# Reading an interface: a nanobody against Pam3 gp18

Our target is a protein containing the gp18 baseplate plug domain of cyanophage Pam3, and the sequence here may cover just one domain. The site combines strands and loops, with hydrophobic side chains beside polar and charged ones.

Target sequence: MAAVTIPISAVAYQQVNVPLSGNAVTLTIQQRTNGVYMDVALNGTQILAGIICQDRTWIVRRAYLGMPGDLCFFDTQGTQDPEYTGFGSRYILIYEAGKNAG

Starting binder, a 124-residue nanobody (VHH): QVQLVESGGGLVQPGGSLRLSCAASGFTFSEYIMNWVRQPPGKGLEWVSGILGSGSFSVYADSVEGRFTIIRDNDKKMVYLQMTSLKTEDTAVYYCAKDNGGYGGRRRTTLDHEGQGTQVTVSS

A model of the two together, with the target as the first chain:
Amino acid sequence: MAAVTIPISAVAYQQVNVPLSGNAVTLTIQQRTNGVYMDVALNGTQILAGIICQDRTWIVRRAYLGMPGDLCFFDTQGTQDPEYTGFGSRYILIYEAGKNAG
Amino acid sequence: QVQLVESGGGLVQPGGSLRLSCAASGFTFSEYIMNWVRQPPGKGLEWVSGILGSGSFSVYADSVEGRFTIIRDNDKKMVYLQMTSLKTEDTAVYYCAKDNGGYGGRRRTTLDHEGQGTQVTVSS
Repeated sequence: MAAVTIPISAVAYQQVNVPLSGNAVTLTIQQRTNGVYMDVALNGTQILAGIICQDRTWIVRRAYLGMPGDLCFFDTQGTQDPEYTGFGSRYILIYEAGKNAG
Repeated sequence: QVQLVESGGGLVQPGGSLRLSCAASGFTFSEYIMNWVRQPPGKGLEWVSGILGSGSFSVYADSVEGRFTIIRDNDKKMVYLQMTSLKTEDTAVYYCAKDNGGYGGRRRTTLDHEGQGTQVTVSS
């Protein structure tokens, strides 16, 4: 299993198109009042919407959603949940292939 | 019950090396992200490094990147911190910490450290 960092910008709203494990993945990442939220589309089909992003917490979690891996934010300076001004520096987004395989 | 036991600390000169060990029990070790945190004299806890449950990805605080290496052995339920090029600023009590999440969308509060820690003193 391999893990990579997904480049993301320090902005309150972004869509990131990234190939993950041979799939076209679109991540919509949005800062709201009470946290950062993510939508995930796999090969053009939205599989998750409005999932709160927490530090060191897997986002997809369920094999039946078809994602051949999982996503997680990681606070490189502590244990705080992500906040948009720190995207790409303090708060990195990791994809690990092989999570949820099954 | 969760137990984390740190060892391997000591007194070293600047530029020296140490390897810290953490023995874990009481939980499904390979499912959790493991971390090292440290508490310098008179200061709060500072996150040092983390490693995914699989061992496939490691992350470091800027202040230690390139000098410290976090390693895990899931068969032995051990986490290590290989420290090199030590500086006086690295002086602290070092703790091994299990994150409280792993899987799930539950809210997190803080990293859990359970042990007594191991003292690292870097002094000439």

Numbering runs sequentially along each chain and follows no antibody scheme. Every structure and binding verdict here is a computed prediction, with nothing measured.

In the starting model, binder Ile33, Trp47 and Asp99 rest against target Arg56, and binder Asn35 hydrogen-bonds to it. Binder Ile33, Trp47 and Val59 meet target Phe74. Each candidate makes one or more replacements in the parent sequence, meaning the best binder design so far.

## 1. Leu52 to Tyr

Q: A quick check on Leu52 to Tyr: is the prediction a gain, a loss or a wash?

A: A large loss. Binder Leu52 lies against target Trp58, and with tyrosine the model finds no convincing arrangement of the complex. The longer, rigid ring may not fit the space that leucine fills.

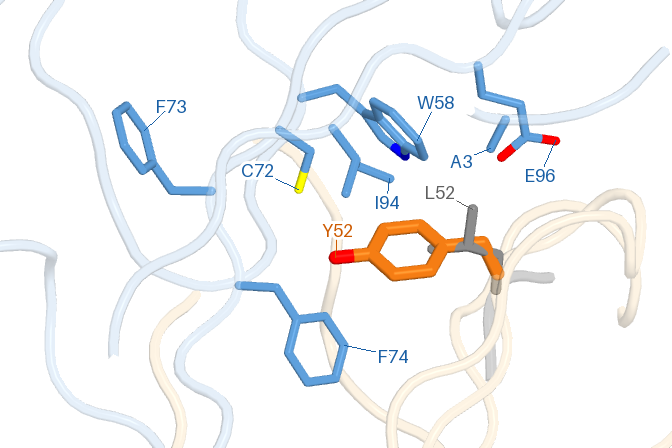
Binder Leu52 to Tyr, with the old side chain in gray, the new one in orange, and target residues including Trp58, Phe74 and Ile94 in blue. In every panel, a dashed line is a polar contact in that particular model; the text follows the consensus of the predictions, so the two can differ.

## 2. Gly104 to Thr

Q: For predicted binding, is Gly104 to Thr an upgrade or a downgrade?

A: Neither; it is a sideways move, and the parent sequence stays. Glycine and threonine both just graze target Arg61, so the added side chain seems tolerated without finding a useful partner.

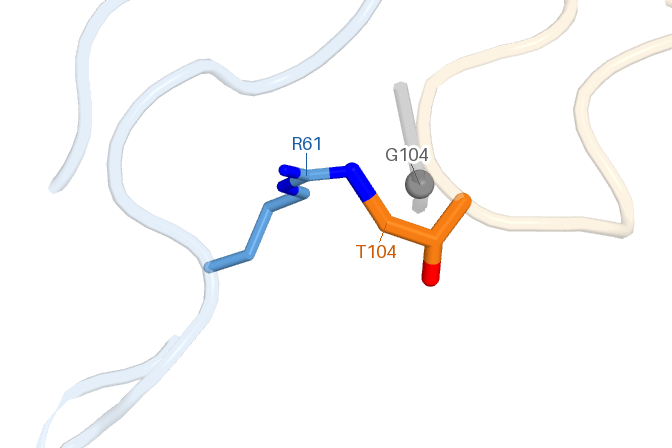
Binder Gly104 to Thr beside target Arg61.

## 3. Asn35 to Lys and Val59 to Glu

Q: Tell me, do Asn35 to Lys and Val59 to Glu leave modelled binding better or worse?

A: Far worse. In the parent sequence, Asn35 hydrogen-bonds to target Arg56, and Val59 sits against target Phe74 and Thr76. The candidate cannot be placed reliably. Lysine would bring positive charge toward an arginine, and glutamate would put charge against an aromatic ring; either could be responsible.

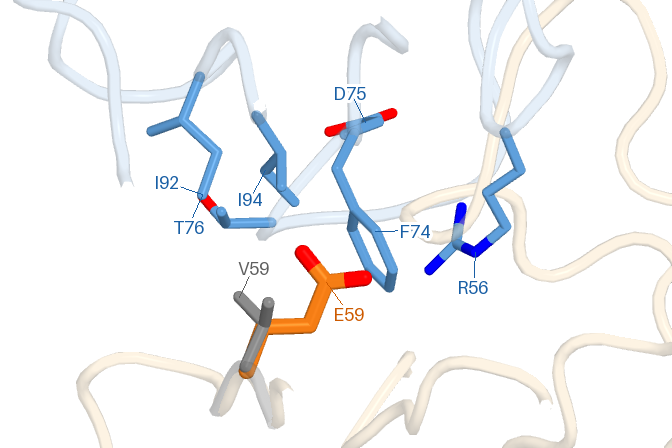
Binder Val59 to Glu, laid onto the earlier design's pose, with target Arg56, Phe74 and Thr76.

## 4. Ser54 to Met and Val59 to Ile

Q: If Ser54 to Met and Val59 to Ile are the only differences from the parent sequence, does expected binding stay the same?

A: No, it decreases. The model is unsure where this candidate sits. Methionine cannot reproduce the hydrogen bond from binder Ser54 to target Glu96, while isoleucine adds bulk by target Phe74 and Thr76. The missing hydroxyl is a plausible cause, but the pair does not isolate it.

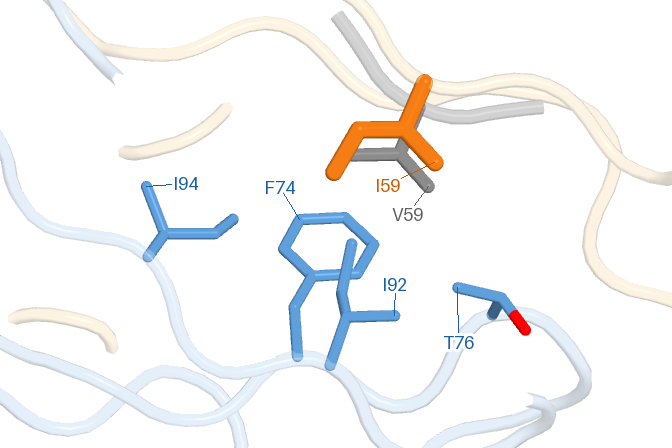
Binder Val59 to Ile among target Phe74, Thr76, Ile92 and Ile94.

## 5. Arg106 to Tyr

Q: Can you tell whether Arg106 to Tyr improves or worsens computed binding?

A: Neither; it looks neutral and is not kept. The backbone of binder Arg106 hydrogen-bonds to target Gln54, whereas tyrosine makes no consistent contact. Elsewhere, binder Glu31 gains a salt bridge with target Lys99, which may offset the loss.

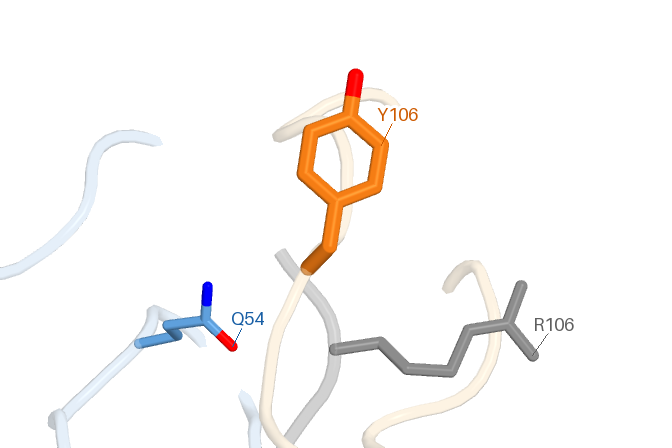
Binder Arg106 to Tyr with target Gln54.

## 6. Val59 to Leu

Q: Now a quick check on Val59 to Leu: predicted gain, loss or wash?

A: A wash, so valine stays. Leucine keeps the contacts with target Phe74 and Thr76 and also reaches Ile92. Binder Asp99 gains a salt bridge with target Arg56, and binder Gly101 a backbone-to-backbone hydrogen bond with target Trp58, but binder Arg106 loses its bond to target Gln54. New contacts do not guarantee a better prediction.

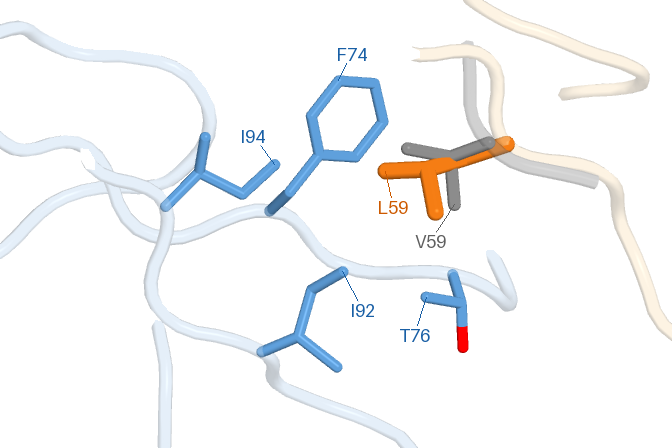
Binder Val59 to Leu among target Phe74, Thr76, Ile92 and Ile94.

## 7. Gly101 to Pro

Q: Is Gly101 to Pro an upgrade or a downgrade for modelled binding?

A: Neither, and the parent sequence stands. Neither residue holds a steady contact with the target. Proline restricts the backbone far more than glycine, so this point in the binder's long third loop apparently tolerates stiffening.

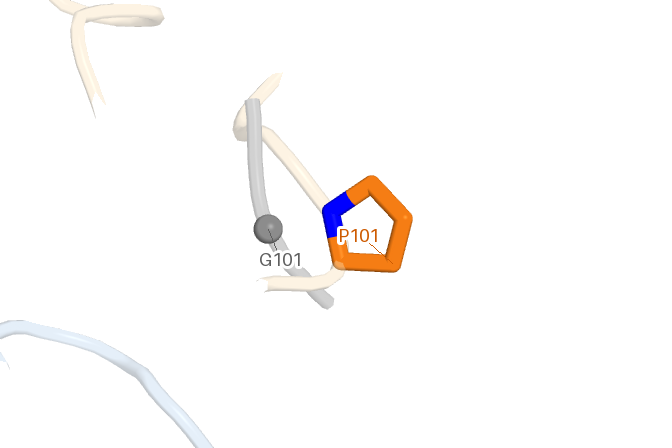
Binder Gly101 to Pro, with no target residue near enough to draw.

## 8. Gly102 to Asp

Q: Tell me, does Gly102 to Asp leave predicted binding better or worse than in the parent sequence?

A: Better, and Asp102 is carried forward. Glycine brushes target Thr57, and aspartate brushes both Thr57 and Gln54. Such light contacts do not explain the gain, though replacing glycine might steady the loop.

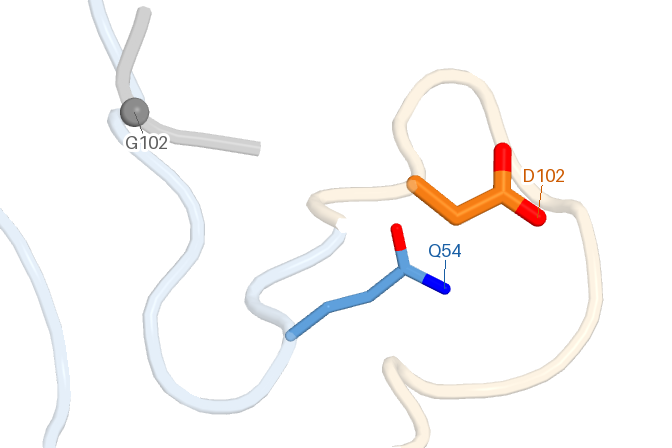
Binder Gly102 to Asp near target Gln54, with the old binder laid onto the new pose.

## 9. Ile33 to Pro

Q: With Ile33 to Pro as the only difference from the new parent sequence, does computed binding hold level?

A: No, it drops sharply. Binder Ile33 nestles against target Arg56 and Phe74, and with proline no dependable complex emerges. Proline has less reach and lacks a backbone NH, so it may disturb both the packing and the binder's local shape.

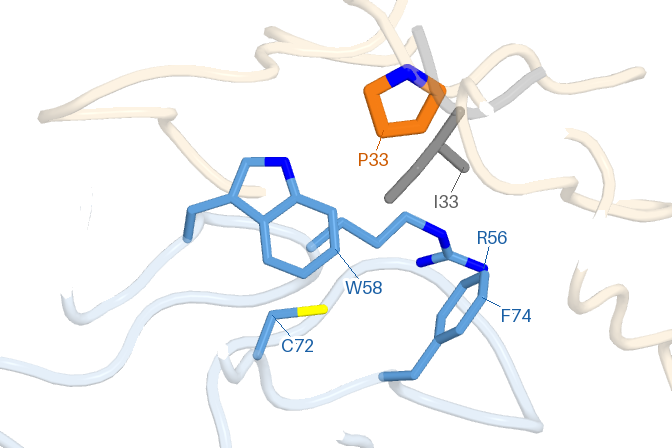
Binder Ile33 to Pro with target Arg56, Trp58, Cys72 and Phe74.

## 10. Asp99 to Glu and Tyr103 to Trp

Q: Can you tell whether Asp99 to Glu with Tyr103 to Trp improves or worsens expected binding?

A: It worsens it greatly. In the parent sequence, Asp99 only skims target Arg56, while Tyr103 lies against target Ile51, Thr57 and Arg61. The candidate's placement is uncertain. Both replacements keep their chemical class but add size, so crowding is possible at either position.

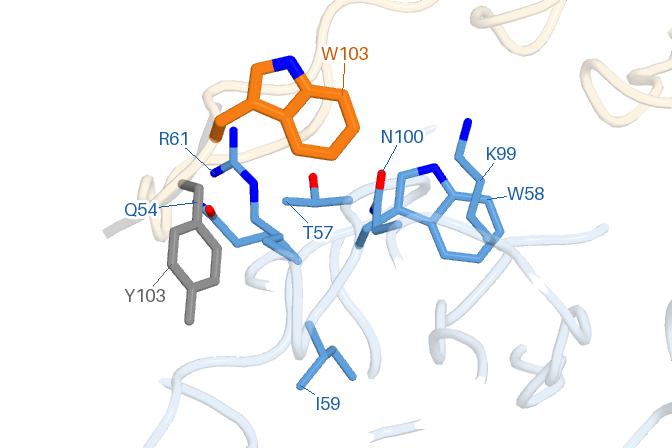
Binder Tyr103 to Trp, laid onto the earlier design's pose, near target Thr57, Trp58 and Arg61.

## 11. Ile33 to Glu

Q: A quick check on Ile33 to Glu: does the model predict a gain, a loss or a wash?

A: A large loss, with no trustworthy bound arrangement. Glutamate might seem a natural partner for target Arg56, but binder Ile33 also covers target Phe74. Taken with the proline result, this suggests that isoleucine's hydrophobic shape matters more here than an opposite charge.

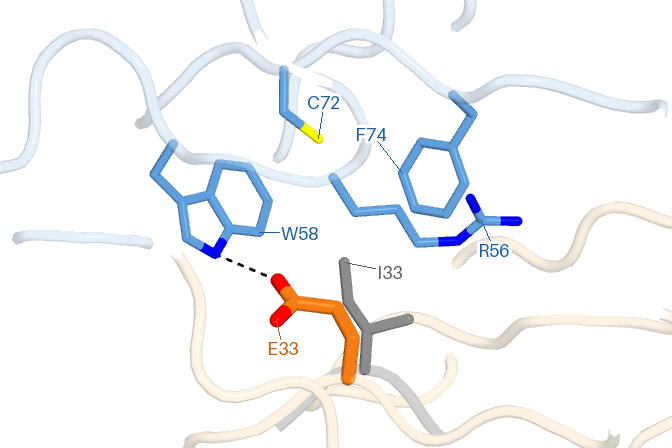
Binder Ile33 to Glu with target Arg56, Trp58, Cys72 and Phe74.

## 12. Asp102 to Gln

Q: For computed binding, is Asp102 to Gln an upgrade or a downgrade?

A: A sideways move, so aspartate stays. Both residues make only glancing contact with target Gln54 and Thr57. Since neutral glutamine does about as well, the earlier gain at this position probably does not depend on negative charge.

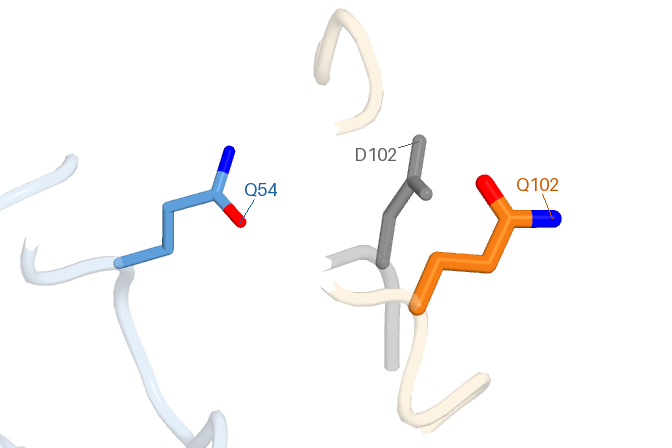
Binder Asp102 to Gln near target Gln54.

## 13. Thr110 to Ser

Q: Tell me, does Thr110 to Ser leave modelled binding better or worse?

A: Far better, and Ser110 joins the parent sequence. Threonine has no lasting target contact, whereas serine sits against target Asp55 and hydrogen-bonds to it. Dropping a methyl group may let the hydroxyl approach the carboxylate.

Other contacts appear too. Binder Ser56 hydrogen-bonds to target Glu96, binder Tyr103 meets target Ile52, and the backbone of binder Gly104 bonds to target Gln54. The gain may therefore reflect a wider settling of the interface.

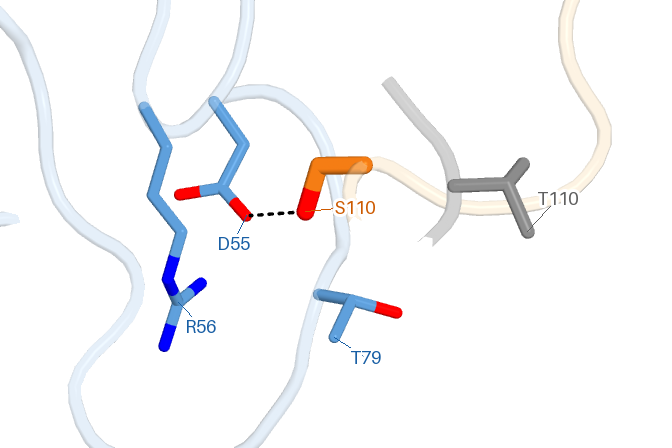
Binder Thr110 to Ser with target Asp55, Arg56 and Thr79.

## 14. Asn35 to Gln and Ser110 to Asn

Q: If the only replacements are Asn35 to Gln and Ser110 to Asn, does predicted binding remain the same?

A: No, it falls steeply. Binder Asn35 and Ser110 hydrogen-bond to the neighboring target residues Arg56 and Asp55, respectively, and the candidate finds no secure placement. Both new side chains can form hydrogen bonds, but their extra length may spoil the geometry. This pair alone cannot apportion the loss.

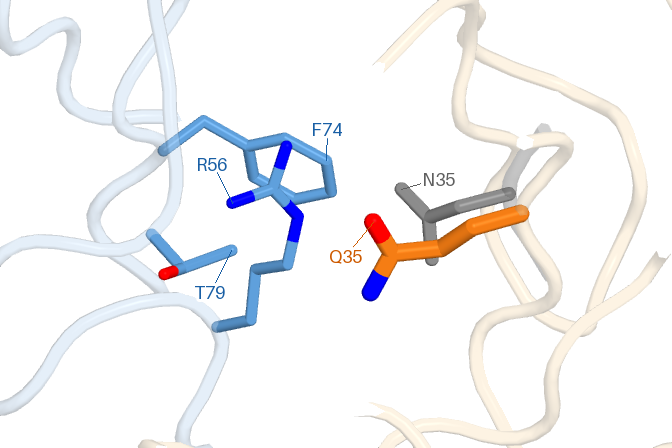
Binder Asn35 to Gln with target Arg56, Phe74 and Thr79.

## 15. Phe57 to Met and Tyr103 to Arg

Q: Can you tell whether Phe57 to Met with Tyr103 to Arg improves or worsens computed binding?

A: It improves it, and both are carried forward. Binder Phe57 lies on target Ala3, Ile92 and Ile94; methionine trades Ile92 for Val4 and keeps the others. Binder Tyr103 contacts target Ile51, Ile52, Thr57 and Arg61 and hydrogen-bonds to the Ile52 backbone. Arginine holds none of these, and binder Gly104 loses its bond to target Gln54.

Flexible methionine may suit the hydrophobic strand surface, but the contacts do not explain the net gain, and neither replacement can take the credit alone.

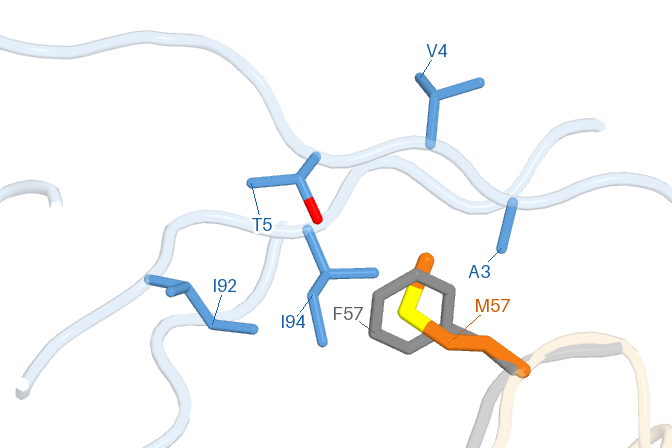
Binder Phe57 to Met with target Ala3, Val4, Ile92 and Ile94.

## 16. Ser110 to Asn

Q: A quick check on Ser110 to Asn by itself: predicted gain, loss or wash?

A: A large loss, so serine stays. Asparagine gives up target Asp55, instead resting on target Thr79 and hydrogen-bonding to its backbone. Binder Leu111 also loses contact with target Arg56. Threonine and asparagine are both polar and both fare much worse than serine, which suggests that small size is needed to engage Asp55.

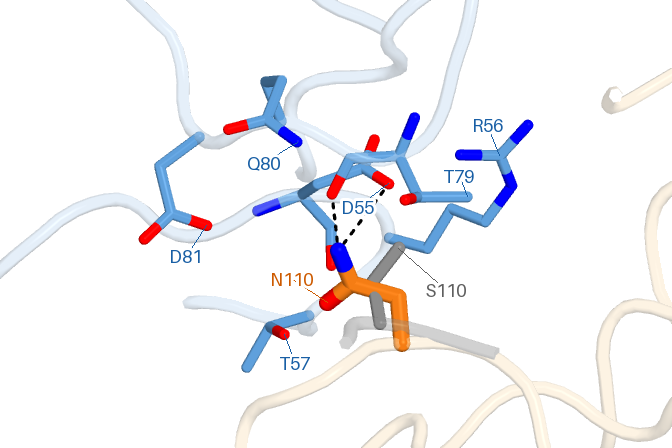
Binder Ser110 to Asn with target Asp55, Arg56 and Thr79.

## The resulting design

The best design is candidate 15, which carries Phe57 to Met, Gly102 to Asp, Tyr103 to Arg and Thr110 to Ser. Its predicted binding is far better than that of the starting binder, and its interface is modelled with confidence.

Final sequence: QVQLVESGGGLVQPGGSLRLSCAASGFTFSEYIMNWVRQPPGKGLEWVSGILGSGSMSVYADSVEGRFTIIRDNDKKMVYLQMTSLKTEDTAVYYCAKDNGDRGGRRRTSLDHEGQGTQVTVSS

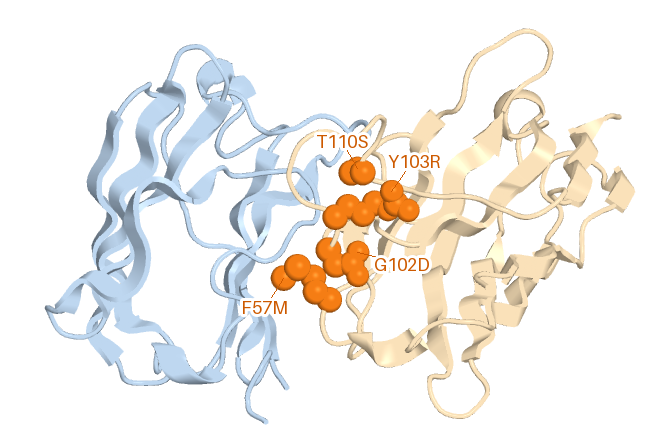
The whole final complex, with the target in pale blue, the binder in pale orange, and side chains that differ from the start as orange spheres.

## What this target wants from a binder

The predictions favor a close, largely hydrophobic fit around target Arg56, Trp58 and Phe74. Binder Ile33, Trp47, Leu52, Val59 and Leu111 supply it, while Asn35 hydrogen-bonds to the arginine. Leucine serves about as well as valine at binder position 59, and binder Met57 extends the packing to target Ala3, Val4 and Ile94.

Beside the target's acidic residues, the favored design uses small hydroxyl side chains. Binder Ser110 on target Asp55 is the clearest case, and binder Ser54 and Ser56 both bond to target Glu96. Binder Arg107 adds a salt bridge with target Asp81, and binder Thr109 a hydrogen bond to target Thr79, although neither is tested by replacement. At binder position 102, the predictions prefer aspartate to glycine, with glutamine about equal to aspartate.

They disfavor proline or glutamate at binder position 33, tyrosine at 52, and threonine or asparagine at 110. Paired replacements also counsel caution about longer side chains at 35, 99 or 54, charge at 59 and tryptophan at 103, without isolating any of them. Overall, the predictions favor keeping the hydrophobic center intact and matching each polar side chain to its partner in size as well as chemistry.